# Designing a minibinder for a C-deglycosylation enzyme

The target is the beta subunit of a C-deglycosylation enzyme from Pseudomonadota.

Target sequence: MFDKYLIDAATVHNTGPVDAPTGFSFQAKLGYYRGLGLSMIEELNVGIDGEVLPRAAIRFDEGPGPLTLDEMETAFDRRWAFGTPATILVDLPGGFPAGEHTLTLQQKLRVSYLPFPSFNNDEKTVKVA

Starting binder sequence: GREREELRALFQIYRDGLNGVISREEAERLLAKRSEEALADFREMREDMDDPEQREGMLHFVKNIISQLQRMLAAA

Computed backbone of the complex, before any changes:
């Protein structure tokens, strides 16, 4: 059940000016059963209708303010707690497209006792008004 | 905890299959059998994690890792 609930589809909304959105955001949960330092989150791959958006467009905020994925690599004082929603922010001119679309999230996690990354995926059908 | 030790045992079966210590077919069989035993143990809600939501999260994580191992072995 855990992987199927990474994306909170009800929280998807456009950001920036109402008539000219510059992106969108949504809340997600960590695909691990304990908290994880932000530096151990190697990828947050966000896609719309099967097209993965650029890494540089993604920011993450578990509370203290948004970081890029590159900034997370050295954010050793920050963690994503188990069961706590965090905000994923996406730069996308025009925002989330009108109509019904598929939003995907893949988390690539470094878990210290695993010899390979943990991949956690979710997919939701989304319609933003 | 116990999930880490069980995963290490499964990793050894995987490595043995890749390195030819046992055949791939034998590694696939052992991985499936040992994984079923490990999951059955964890489903009985051992005392190590009192929070039911966290136990469910741990079980789901272990299932995901097992699936990843099985896919990697089949593709090797």
């Amino acid at each position: 059940m855990f992987d199927k609930y990474l994306i909170d589809a009800a929280t998807v909304h456009n950001t920036g000016p109402v008539d000219a959105p510059t992106g969108f955001s949504f809340q997600a949960k960590l695909g691990y059963y304990r908290g994880l330092g932000l530096s151990m989150i190697e990828e947050l791959n966000v896609g719309i209708d099967g097209e993965v958006l650029p890494r540089a467009a993604i920011r993450f905020d578990e509370g203290p303010g948004p970081l890029t994925l590159d900034e997370m690599e050295t954010a050793f004082d920050r963690r994503w707690a188990f069961g706590t929603p965090a905000t994923i922010l996406v730069d996308l001119p025009g925002g989330f497209p009108a109509g019904e679309h598929t939003l995907t999230l893949q988390q690539k996690l470094r878990v210290s006792y695993l010899p390979f990354p943990s991949f956690n995926n979710d997919e939701k059908t989304v319609k933003v008004a | 905890g116990r999930e880490r030790e069980e995963l290490r045992a499964l990793f050894q079966i995987y490595r043995d299959g890749l390195n030819g210590v046992i055949s791939r077919e034998e590694a696939e069989r052992l991985l499936a059998k040992r994984s079923e035993e490990a999951l059955a143990d964890f489903r009985e809600m051992r005392e190590d994690m009192d929070d039911p939501e966290q136990r469910e999260g741990m079980l789901h994580f272990v299932k995901n890792i097992i699936s990843q191992l099985q896919r990697m072995l089949a593709a090797a």

All structures and binding effects here are computed, not measured, and may be mistaken.

## E53->R and I65->V

With the starting binder as the template, what do E53->R and I65->V in helix 3 do?

Result: The pair is predicted to be harmful. In the template, E53 rests against target F82, and I65 against target L114, F116 and S118. The smaller valine may fill that space less well, but the new design has no reliable pose to confirm this.

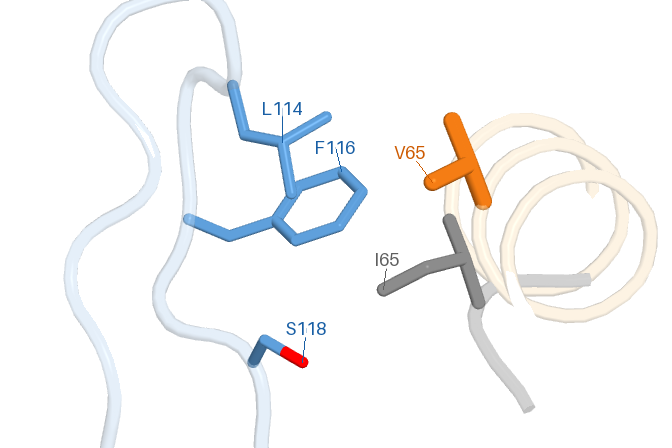
I65->V beside target L114, F116 and S118, with the old side chain gray, the new one orange and target residues blue. Each close-up shows one of several predicted models, with close polar atoms joined by dashes; the text follows the consensus of the predictions, so the two can differ.

## E3->Q and E53->N

What happens when E3->Q and E53->N replace acids with neutral amides?

Result: The design underperforms in silico. Binder E3 lies against target Y33 and hydrogen-bonds to it, while binder E53 meets target F82. The amides cannot be placed with confidence, so the cause stays open.

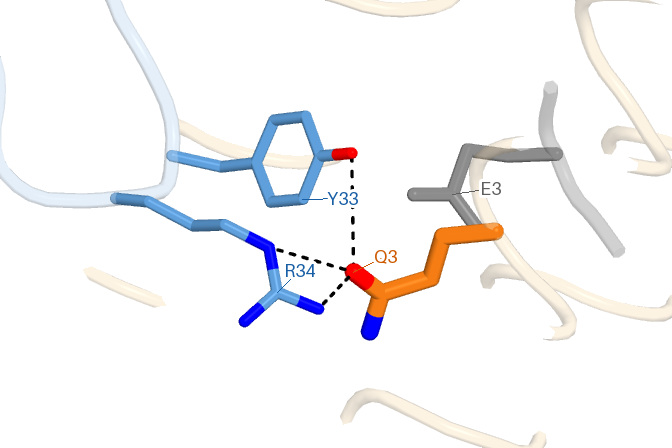
E3->Q near target Y33 and R34.

## Q54->H and G57->D

How does helix 3 respond to Q54->H and G57->D?

Result: These mutations are expected to reduce affinity. Binder Q54 hydrogen-bonds to the backbone of target Y33, and binder G57 grazes target F2 and Y33. Histidine may not reproduce glutamine's bond, though the new geometry is uncertain.

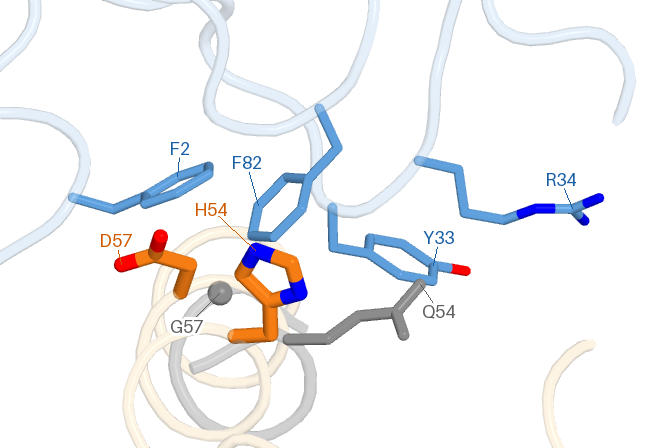
Q54->H and G57->D, laid onto the template's pose, with target F2, Y33 and F82.

## Q54->V and N64->L

What if Q54->V and N64->L make these polar positions hydrophobic?

Result: The change is predicted to be very harmful. Binder N64 hydrogen-bonds to target N120 and the F119 backbone. No dependable pose emerges, but neither new side chain can hydrogen-bond, so losing the polar anchors at binder 54 and 64 is a plausible cause.

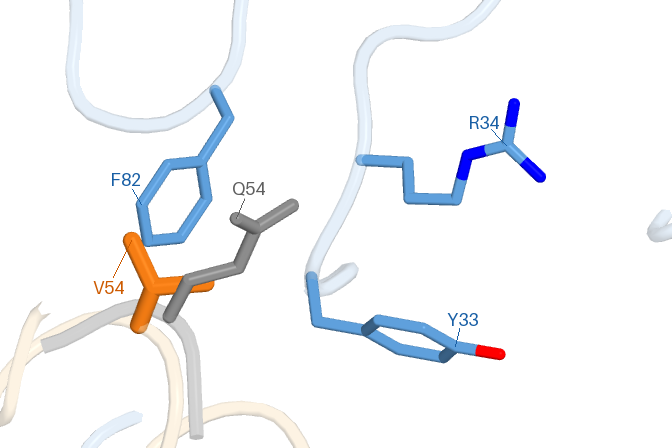
Q54->V, laid onto the template's pose, with target Y33, R34 and F82.

## R8->M and G57->E

How does the binder fare with R8->M and G57->E?

Result: The pair is predicted to be harmless, with no clear gain, so the template stays. Binder M8 loses arginine's faint touch on target Y113, while binder E57 reaches target Y5 and forms a salt bridge with target K29. The binder also shifts, and its E3 loses the hydrogen bond to target Y33. Gains and losses may cancel.

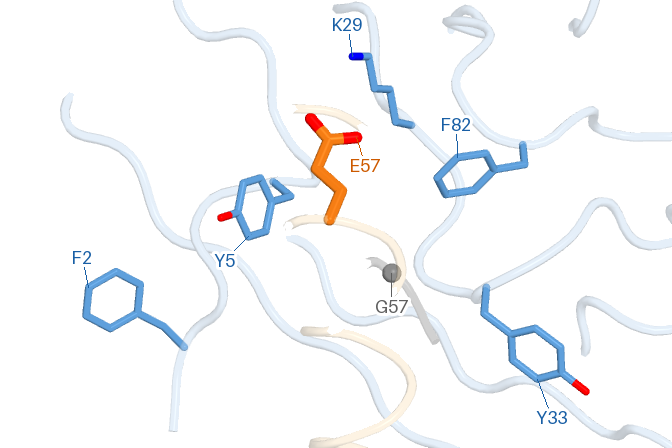
G57->E with target F2, Y5, K29 and Y33.

## R4->K and F61->M

What is the effect of R4->K with F61->M?

Result: Affinity is expected to fall. Binder R4 leans on target Y113, and binder F61 sits against target Y32, Y33 and S118. Flexible methionine may be a poor substitute for a flat ring among tyrosines, although the new contacts are unresolved.

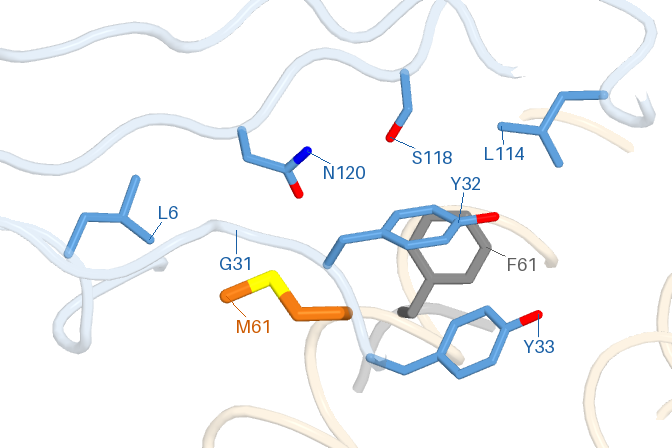
F61->M among target Y32, Y33, L114 and S118.

## F61->M and Q68->M

And if F61->M is paired with Q68->M?

Result: This design underperforms by a wide margin in silico. Binder Q68 touches target F116 and hydrogen-bonds to the target P117 backbone. Giving up both that bond and the ring at binder 61 may compound the cost, but there is no trustworthy pose to inspect.

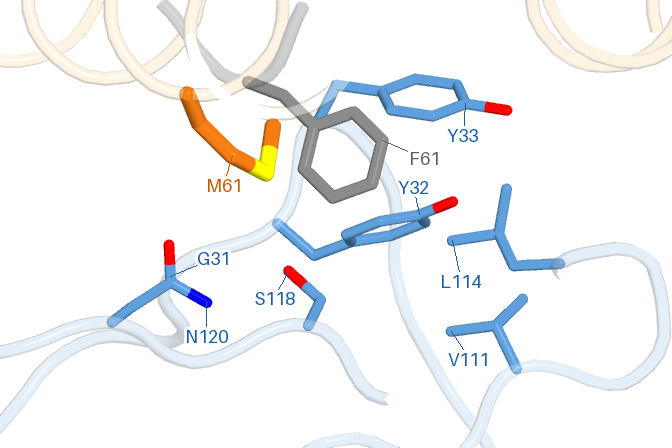
F61->M with target Y32, Y33, V111 and S118.

## I65->V and M72->L

What follows from the conservative mutations I65->V and M72->L?

Result: Together they are predicted to be harmful. Binder I65 and M72 both contact target F116. Shorter side chains might cover its ring less fully, though their placement is uncertain.

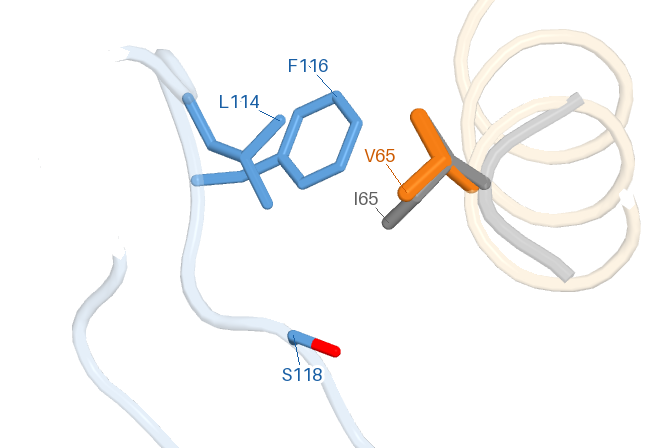
I65->V next to target L114, F116 and S118.

## R4->F and Q54->V

How does a design with R4->F and Q54->V compare?

Result: It is expected to reduce affinity sharply. Whether binder F4 keeps arginine's contact with target Y113 is unclear, as the pose is unreliable. Both designs containing Q54->V fall far behind, suggesting that glutamine's bond to the target Y33 backbone matters, though neither isolates it.

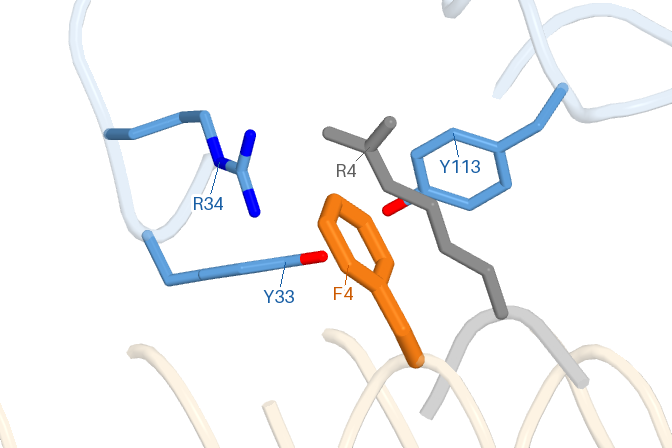
R4->F near target Y33, R34 and Y113.

## R4->A and G57->K

What if R4->A and G57->K move a positive charge from helix 1 to helix 3?

Result: The design underperforms in silico. Alanine may be too short to reach target Y113 as arginine does, and lysine may crowd the spot where glycine skims target Y33. Without a settled pose, both ideas are conjecture.

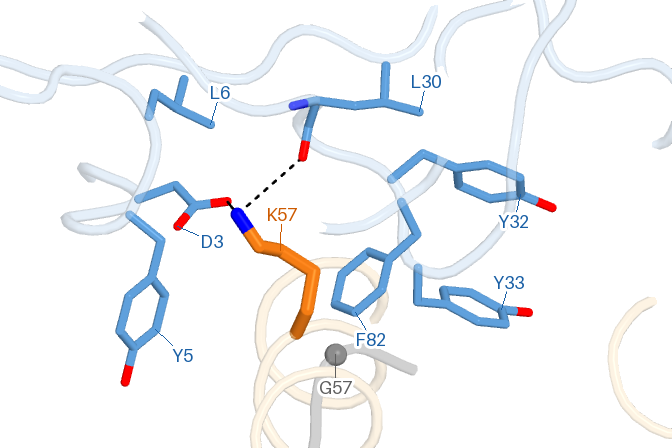
G57->K among target D3, Y5, Y32 and Y33.

## F11->V and Q68->M

What do F11->V and Q68->M do together?

Result: They are predicted to be harmless but no real help, and the template is unchanged. Binder F11 spans target L114, P115 and F116, whereas valine reaches only P115. Binder M68 keeps target F116 but lacks the backbone bond. New contacts from binder L7 and R8 to target Y113, and binder Y14 to target P115, may compensate.

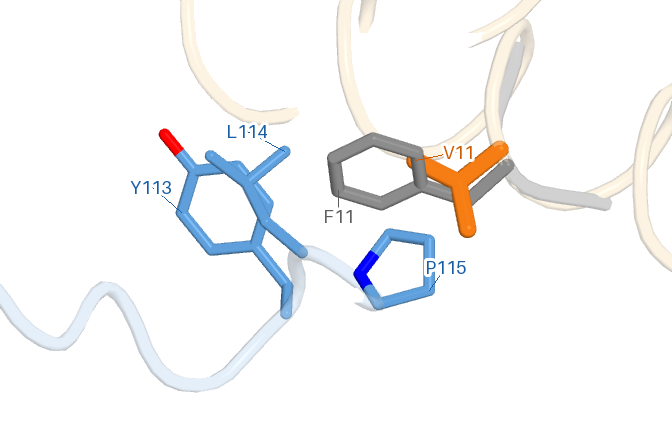
F11->V, with the old binder laid onto the new pose, beside target Y113, L114 and P115.

## Y14->W and L69->M

How does the binder respond to Y14->W and L69->M?

Result: The design far outperforms the template in silico and replaces it. Binder Y14 has no consistent target contact, but W14 lies against target P115 and F116. Binder M69 meets target F116 as leucine does. The larger indole plausibly buries more of this hydrophobic loop, though the mutations are not tested separately.

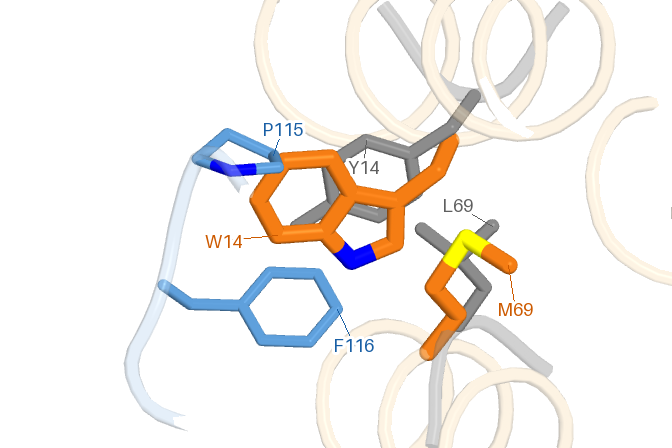
Y14->W and L69->M with target P115 and F116.

## W14->V and Q68->F

On this template, what comes of W14->V and Q68->F?

Result: The pair is expected to reduce affinity. Binder V14 loses tryptophan's hold on target P115 and F116. Binder F68 still touches target F116 and F119, but lacks the bonds that Q68 makes in this template to the target P117 and F119 backbone. Either loss could matter.

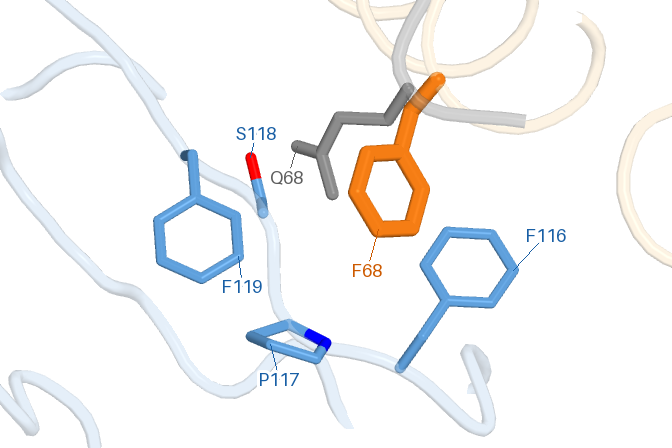
Q68->F beside target F116, P117, S118 and F119.

## R4->E and F11->I

What happens with R4->E and F11->I in helix 1?

Result: The mutations are predicted to be helpful, and this design becomes the template. Binder E4 keeps the contact with target Y113 while removing a positive charge near target R34, which probably eases repulsion. Binder I11 retains only target P115, but binder F61 gains target V111 and S118. The smaller residue may let the binder settle better; either mutation could contribute.

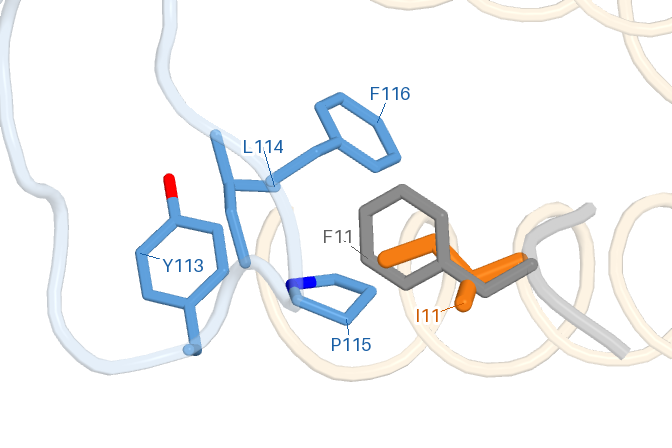
F11->I with target Y113, L114, P115 and F116.

## L7->F and I11->F

What do the aromatic mutations L7->F and I11->F bring?

Result: In silico, the design underperforms. Binder F7 meets target Y113 just as leucine does. Binder F11 regains target L114 and F116, but binder F61 loses target V111, hinting that bulk in helix 1 disturbs packing nearby.

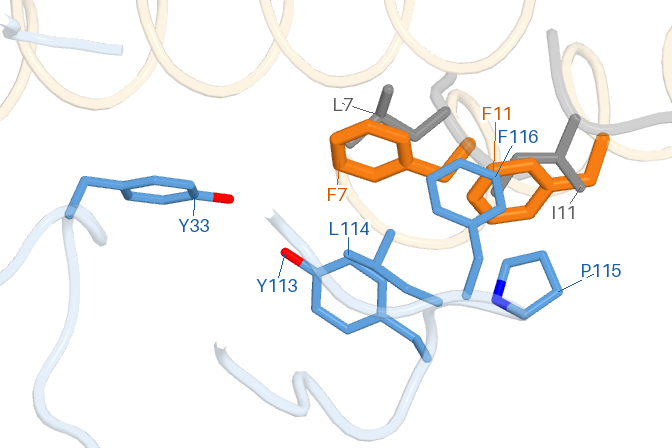
L7->F and I11->F near target Y113, L114, P115 and F116.

## I11->F and R46->A

How does I11->F fare alongside the loop mutation R46->A?

Result: This combination is predicted to be harmful. Binder position 46 makes no lasting target contact with either side chain. Binder F11 again broadens its reach, while binder F61 trades target S118 for L114, perhaps a poorer fit.

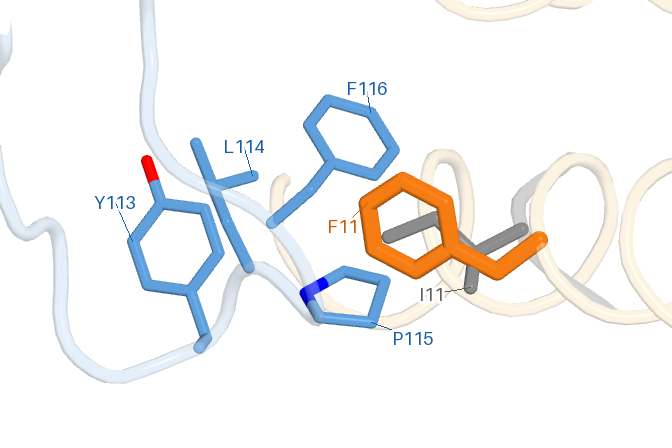
I11->F beside target L114, P115 and F116.

## I11->F and S67->A

What about I11->F with S67->A?

Result: Lower affinity is expected. Neither serine nor alanine at binder 67 steadily engages the target. Binder F11 recovers target L114 and F116, and binder E4 gains a salt bridge to target R34, yet binder L7 loses target Y113. Every design restoring F11 falls behind, which suggests isoleucine suits this template better despite touching less.

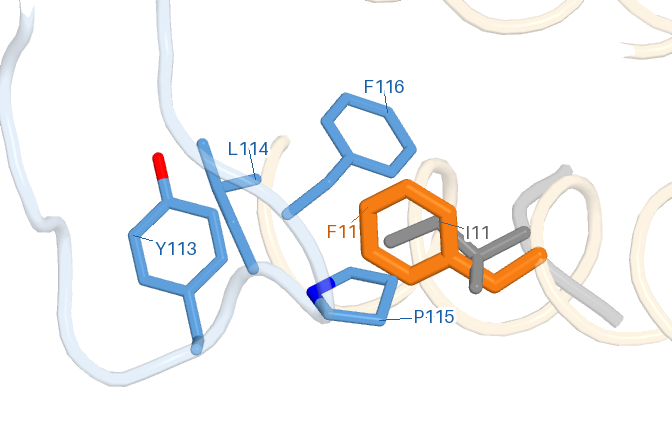
I11->F with target Y113, L114, P115 and F116.

## E4->L and R24->A

What is the effect of E4->L with R24->A?

Result: The design underperforms the template in silico. Binder L4 still rests on target Y113, and binder position 24 has no stable target contact before or after. Losing the negative charge near target R34 may be costly, as may binder F61 slipping off target S118.

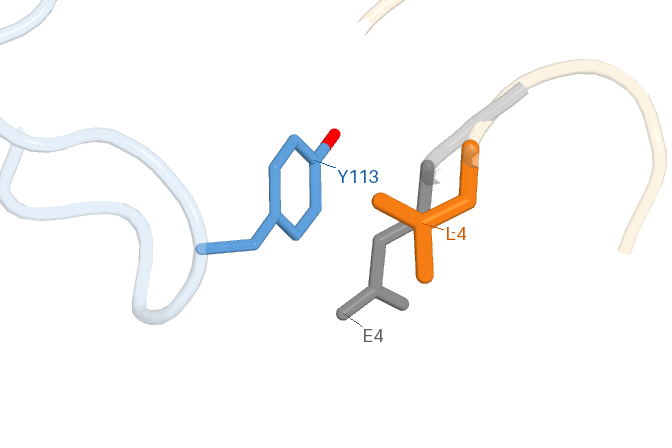
E4->L beside target Y113.

## What this target wants from a binder

The best design carries R4->E, F11->I, Y14->W and L69->M. It far outperforms the starting binder in silico, and its interface is confidently predicted.

Final binder sequence: GREEEELRALIQIWRDGLNGVISREEAERLLAKRSEEALADFREMREDMDDPEQREGMLHFVKNIISQMQRMLAAA

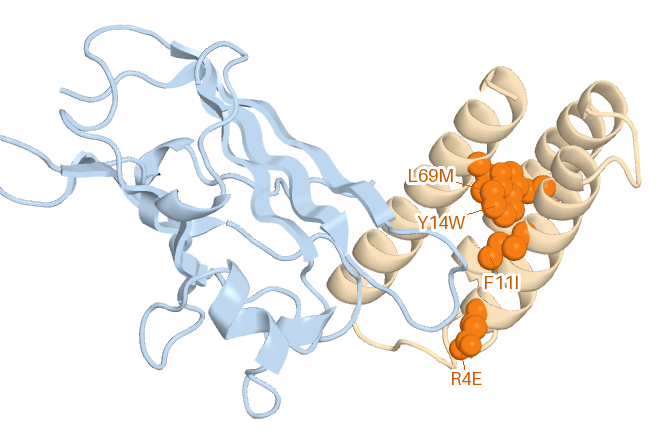
The final complex, with the target pale blue, the binder pale orange and mutated side chains as orange spheres.

The predictions favor hydrophobic cover for the target loop from Y113 to F116, supplied by binder L7, I11, W14, I65, M69 and M72. They lean toward a large aromatic at binder 14, a smaller branched residue at 11, and phenylalanine at 61 against target Y32 and Y33.

They also favor keeping the amides of binder Q54, N64 and Q68, which hydrogen-bond to the target backbone, and acids at binder 3 and 4 near target R34. Changes to avoid include stripping those amides, shrinking binder 14, 61 or 65, and restoring phenylalanine at 11 or a positive charge at 4. Because the mutations come in pairs, each single-position preference remains an inference.